User: The target is a bacterial riboflavin kinase domain-containing protein: MTTTRRHTGIVRTGQGDFARWMELLAAQYAALAGVELVPGTLNVELDEPWSMPAHALRLEPDPLLGTVRVFVAPCRIAGRSAFVLRTQANEEDRGDHPRNLVEIAADVHLRSVLGLADGDRVEVELPDEAHER

The starting antibody Fv, numbered sequentially along each chain, is: VH: EVQLVQSGAEVKKPGESLKISCKGSGYDITEAPIGWVRQMPGKGLEWMGIIDPASSETRYSPSFQGQVTISADKSISTAYLQWSSLKASDTAMYYCARINPDPFALDFWGQGTLVTVSS VL: DIQMTQSPSSLSASVGDRVTITCRASQSIYNFLNWYQQKPGKAPKLLIYAASKLQSGVPSRFSGSGSGTDFTLTISSLQPEDFATYYCQQNYSVYWTFGQGTKVEVK

All structures and outcomes here are computed rather than measured, with each substitution's effect inferred from how a prediction model rates the interface.

What does leucine in place of VH Phe104 do? This CDR-H3 phenylalanine rests against target Leu65 and Gly66.

Model: It is predicted to diminish binding. Leucine only grazes target Arg20, Leu65 and Gly66, and VH Pro33 loses its contact with target Pro63, although VL Tyr92 settles against target Glu23. A smaller, branched side chain probably covers this loop less well than a flat ring.

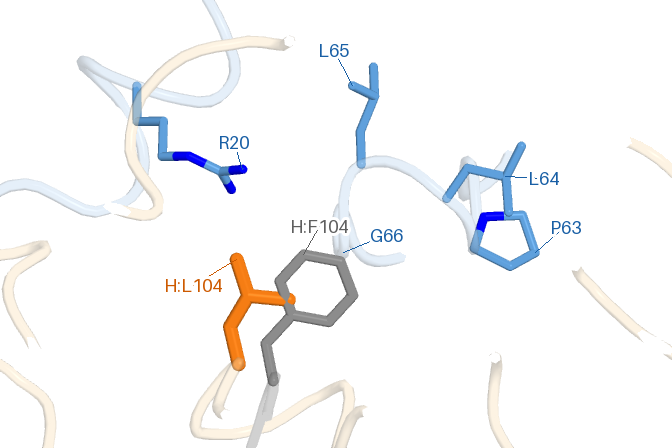
Leucine in place of VH Phe104 is shown with target Arg20 and Pro63 to Gly66, with the old side chain gray, the new one orange and the target blue. Only one of the repeated predictions is pictured each time, with dashes for its possible hydrogen bonds; the text follows the consensus of the predictions, so the two can differ.

User: What about tyrosine in place of VL Asn31, a CDR-L1 residue with no consistent target contact?

Model: This mutant is predicted to boost binding and becomes the baseline. The tyrosine lies against target Gln15 and Asp17 and hydrogen-bonds to Asp17, while VL Tyr92 gains packing against target Glu23. The longer side chain seems to bridge a gap that asparagine leaves open, offering both a ring surface and a hydroxyl.

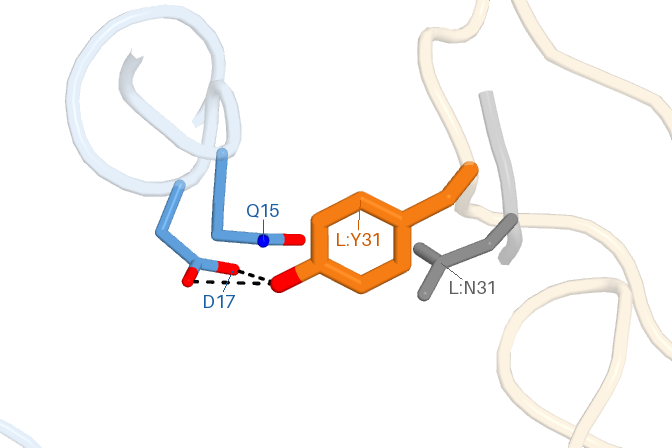
Tyrosine in place of VL Asn31 is shown with target Gln15 and Asp17.

User: Next door, VL Phe32 sits against target Asp17 and Arg20. How does lysine fare there?

Model: Predicted binding diminishes. Lysine forms a salt bridge with target Asp17 but gives up the ring's packing, and VL Tyr92 no longer packs against target Glu23. The charge pair apparently fails to repay that loss, and a positive charge may be a poor neighbor for target Arg20.

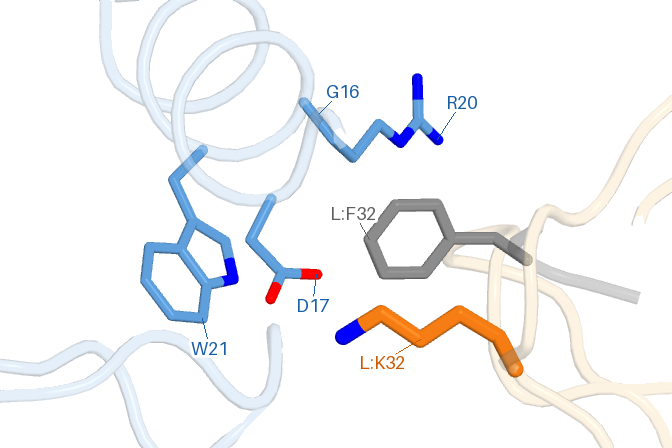
Lysine in place of VL Phe32 is shown with target Gly16, Asp17, Arg20 and Trp21.

User: Suppose arginine goes in place of VH Pro33, which only brushes target Pro63, and tryptophan in place of VL Tyr30, which lies on target Gly16 and Ala19.

Model: The pair is predicted to diminish binding sharply. The model cannot place the antibody with confidence, so there are no new contacts to trust. Both replacements are bulkier and might crowd the interface, but either could be responsible.

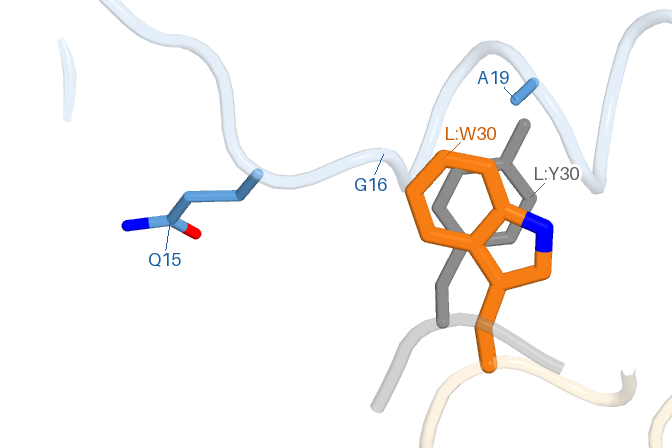
Tryptophan in place of VL Tyr30 is shown with target Gln15, Gly16 and Ala19.

User: In CDR-H2, VH Asp52 touches target Pro63. What happens with phenylalanine there?

Model: Binding is predicted to diminish greatly, and no reliable arrangement of the complex emerges. Aromatic rings often pair well with proline, but this position may have too little room for one, or may depend on the aspartate's polarity.

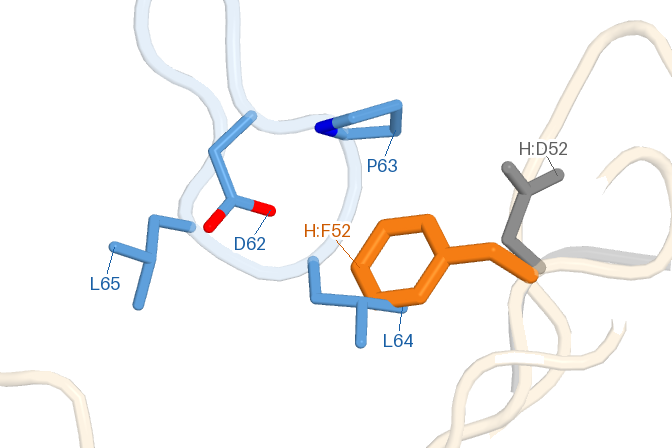
Phenylalanine in place of VH Asp52 is laid onto the earlier design's pose, with target Asp62 to Leu65.

User: And isoleucine in place of that same VH Asp52, against target Pro63?

Model: The substitution is predicted to diminish binding, though less severely. Isoleucine touches both target Pro63 and Leu64, but VL Tyr92 loses its packing on target Glu23. VH Glu57 also moves away from the similarly charged target Asp62, which ought to help. Since both hydrophobic replacements do worse, a small polar residue may suit this position, perhaps by supporting the loop's shape.

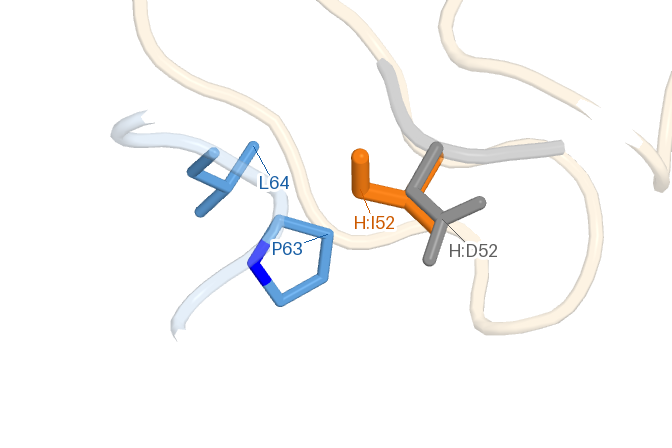
Isoleucine in place of VH Asp52 is shown with target Pro63 and Leu64.

User: Take phenylalanine in place of VH Arg59, which in the baseline lies along target Leu64 and Leu65, plus lysine in place of VL Tyr31, the partner of target Gln15 and Asp17.

Model: Together they are predicted to diminish binding. The lysine still touches target Gln15 and forms salt bridges with target Asp17 and Asp96, and VL Lys53 pairs with target Asp96 too. However, the phenylalanine finds no lasting contact, VH Asp52 leaves target Pro63, and VL Tyr30 leaves target Ala19. Lost packing may outweigh the new charge pairs, though the two substitutions cannot be judged separately.

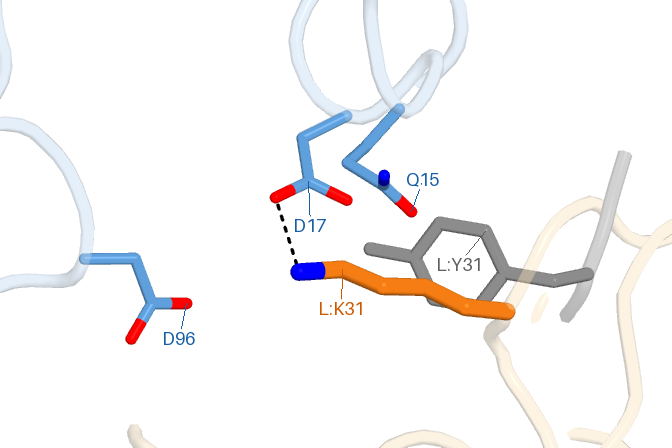
Lysine in place of VL Tyr31 is shown with target Gln15, Asp17 and Asp96.

User: How about proline in place of VH Ile51 with aspartate in place of VL Tyr92? The isoleucine hardly reaches target Leu64. The CDR-L3 tyrosine packs against target Arg20 and Glu23, with a backbone hydrogen bond to the former and a further hydrogen bond to the latter.

Model: Here predicted binding diminishes steeply, and the model settles on no trustworthy pose. Aspartate removes the ring and would bring a negative charge near target Glu23, while proline could distort the strand leading into CDR-H2. Either might account for the result.

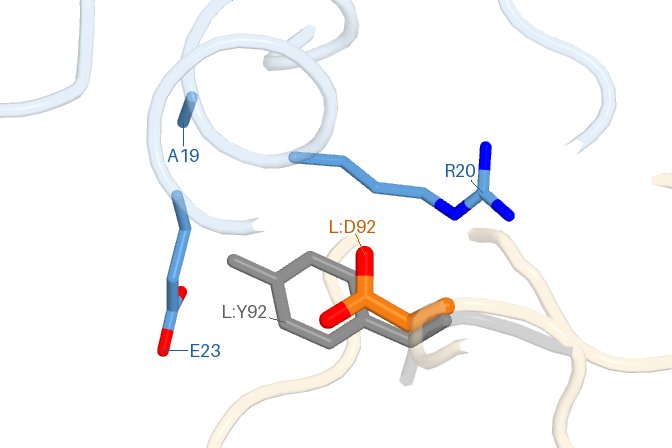
Aspartate in place of VL Tyr92 is laid onto the earlier design's pose, with target Ala19, Arg20 and Glu23.

User: What comes of tyrosine in place of VH Phe104, on target Leu65 and Gly66, along with histidine in place of VL Asn91, which makes a backbone hydrogen bond to target Arg20?

Model: This mutant is predicted to diminish binding. The tyrosine keeps the old packing and adds hydrogen bonds to the backbone of target Pro63 and Leu64, and the histidine preserves the bond to target Arg20. These contacts look favorable, so they do not explain the decline, and neither substitution can be singled out.

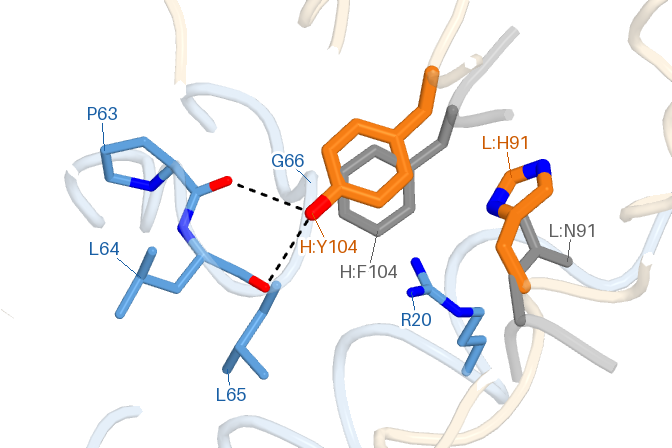
Tyrosine in place of VH Phe104 and histidine in place of VL Asn91 are shown with target Arg20 and Pro63 to Gly66.

User: Now consider isoleucine in place of VH Phe104 and tyrosine in place of VL Phe32. The old rings cover target Leu65 and Gly66, and target Asp17 and Arg20, respectively.

Model: The combination is predicted to diminish binding. VL Tyr32 retains its packing and adds a hydrogen bond to target Asp17, but the isoleucine reaches only target Gly66, and VL Tyr92 stops packing on target Glu23. Given the earlier leucine result, the missing ring at VH 104 is the likelier cause.

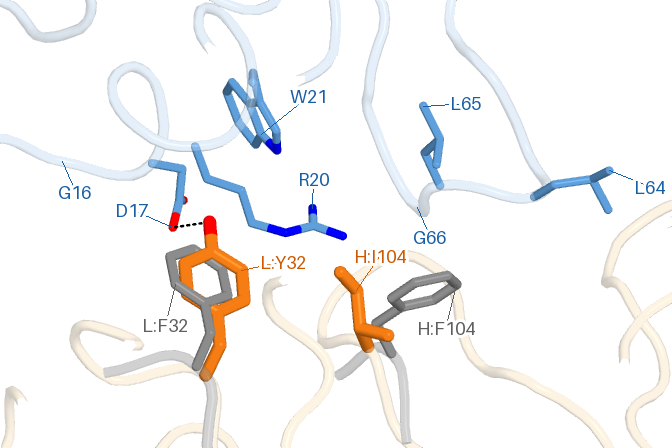
Isoleucine in place of VH Phe104 and tyrosine in place of VL Phe32 are shown with target Gly16, Asp17, Arg20, Trp21 and Leu64 to Gly66.

User: With the same two rings and their contacts as the starting point, what about tryptophan in place of VH Phe104 and tyrosine in place of VL Phe32?

Model: A boost in binding is predicted, and both substitutions join the baseline. Tryptophan spans target Leu64, Leu65 and Gly66, while the tyrosine again packs on target Asp17 and Arg20 and hydrogen-bonds to Asp17. Only VH 104 differs from the previous mutant, so tryptophan outperforms isoleucine, probably through broader coverage. How the gain over the two phenylalanines is shared remains unknown.

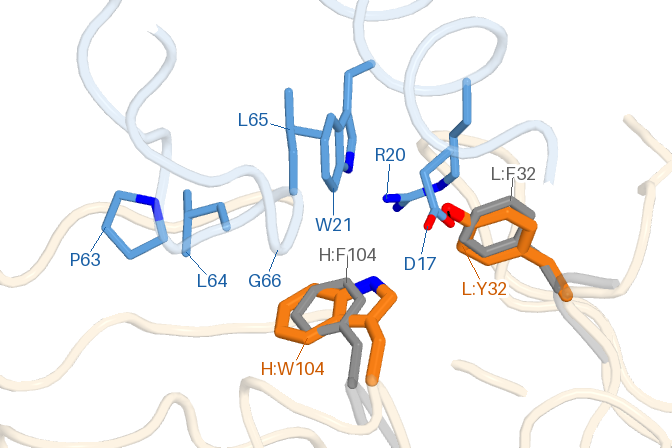
Tryptophan in place of VH Phe104 and tyrosine in place of VL Phe32 are shown with target Asp17, Arg20, Trp21 and Pro63 to Gly66.

User: VH Ile51 makes only glancing contact with target Leu64. What does glycine do in its place?

Model: It is predicted to diminish binding. The faint contact persists, but VH Arg59 loses a salt bridge with target Asp62, and VL Val94 comes off target Leu65. The isoleucine probably braces CDR-H2 from within, helping to position other residues.

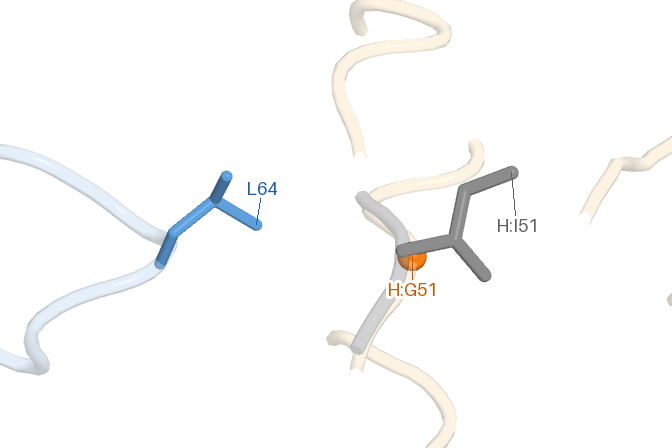
Glycine in place of VH Ile51 is shown with target Leu64.

User: And alanine in place of VL Tyr32, which hydrogen-bonds to target Asp17 and packs against it and Arg20?

Model: The prediction is for diminished binding. Alanine makes no stable contact, neighboring VL Tyr31 loses its hold on target Asp17, and the salt bridge between VH Arg59 and target Asp62 disappears. The ring seems to support its neighbor as well as make contacts of its own.

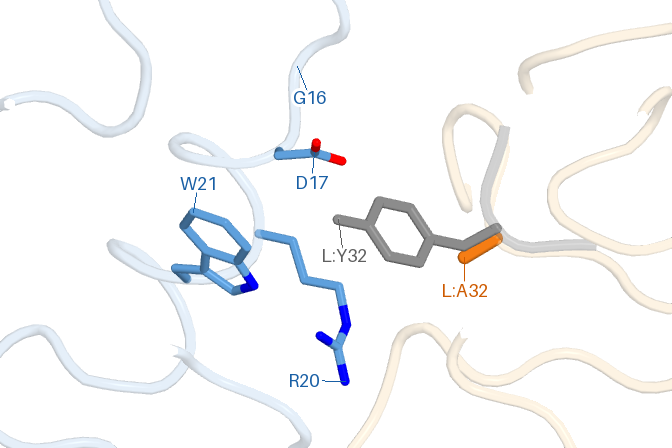
Alanine in place of VL Tyr32 is shown with target Gly16, Asp17, Arg20 and Trp21.

User: What of tyrosine in place of VH Pro33 and glutamine in place of VH Glu57? The old residues just skim target Pro63 and Leu64, respectively.

Model: Predicted binding diminishes by a wide margin. The tyrosine packs on target Pro63 while VH Asp52 loses that contact, and the glutamine still only skims target Leu64. Such modest changes do not explain so large a drop. Both mutants with a bulky residue at VH 33 fare very poorly, which suggests limited room, but each carries a second substitution.

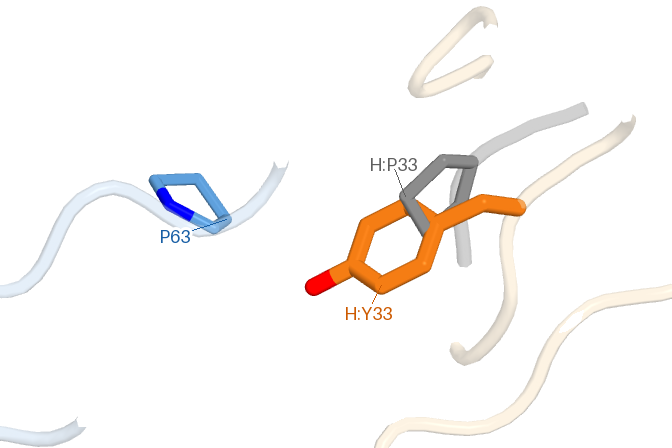
Tyrosine in place of VH Pro33 is shown with target Pro63.

User: VL Val94, in CDR-L3, leans on target Leu65. How does alanine do there?

Model: Alanine is predicted to boost binding and is carried into the baseline. It touches target Leu24 and Leu65 only lightly, so the contacts offer no clear explanation. Possibly a smaller side chain lets the surrounding residues seat more comfortably.

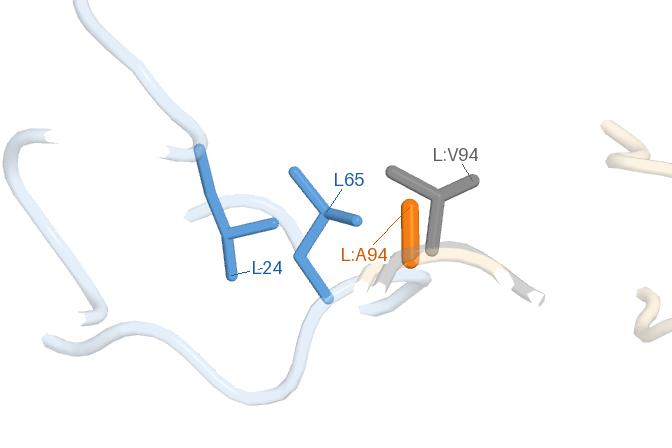
Alanine in place of VL Val94 is shown with target Leu24 and Leu65.

User: What about histidine in place of VH Trp104, which covers target Leu64, Leu65 and Gly66?

Model: That substitution is predicted to diminish binding. Histidine keeps target Leu65 and Gly66 but misses Leu64. Its smaller, more polar ring is probably a poorer match for this hydrophobic stretch.

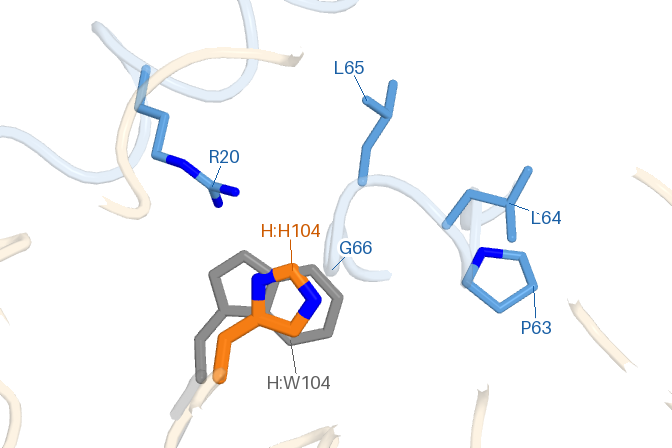
Histidine in place of VH Trp104 is shown with target Arg20 and Pro63 to Gly66.

User: Which design comes out best, and what does this target want from a binder?

Model: The best carries VH Trp104 with VL Tyr31, Tyr32 and Ala94. It has a confidently modelled interface and is predicted to bind far better than the starting antibody.

Its sequence is: VH: EVQLVQSGAEVKKPGESLKISCKGSGYDITEAPIGWVRQMPGKGLEWMGIIDPASSETRYSPSFQGQVTISADKSISTAYLQWSSLKASDTAMYYCARINPDPWALDFWGQGTLVTVSS VL: DIQMTQSPSSLSASVGDRVTITCRASQSIYYYLNWYQQKPGKAPKLLIYAASKLQSGVPSRFSGSGSGTDFTLTISSLQPEDFATYYCQQNYSAYWTFGQGTKVEVK

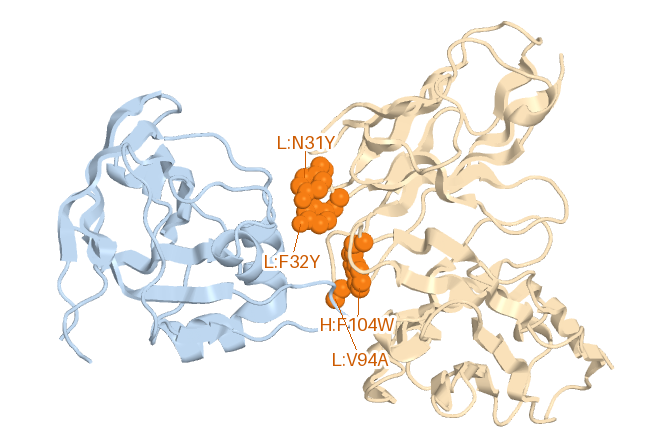
The whole final complex is shown with the target pale blue, the binder pale orange and the side chains that differ from the start as orange spheres.

The predictions favor aromatic coverage of two target patches. On the stretch from target Gln15 to Glu23, they favor tyrosines at VL 31 and 32, which supply packing and hydrogen bonds to target Asp17. The best design also keeps VL Tyr30 on target Gly16 and Ala19, VL Tyr92 against target Arg20 and Glu23, and backbone hydrogen bonds from VL Asn91 and Tyr92 to target Arg20.

On the loop from target Asp62 to Gly66, they favor a broad hydrophobic ring at VH 104, with tryptophan in the best design, and a small side chain at VL 94. Alongside, VH Ile50 meets target Leu64, VH Asp52 meets target Pro63, and VH Arg59 pairs with target Asp62 while touching Leu65.

The predictions disfavor smaller side chains at VH 104, hydrophobic replacements for VH Asp52, glycine at VH 51, and losing the ring at VL 32, even in exchange for a salt bridge. Bulk at VH 33 and lysine at VL 31 also look risky, though the evidence for those comes only from paired substitutions.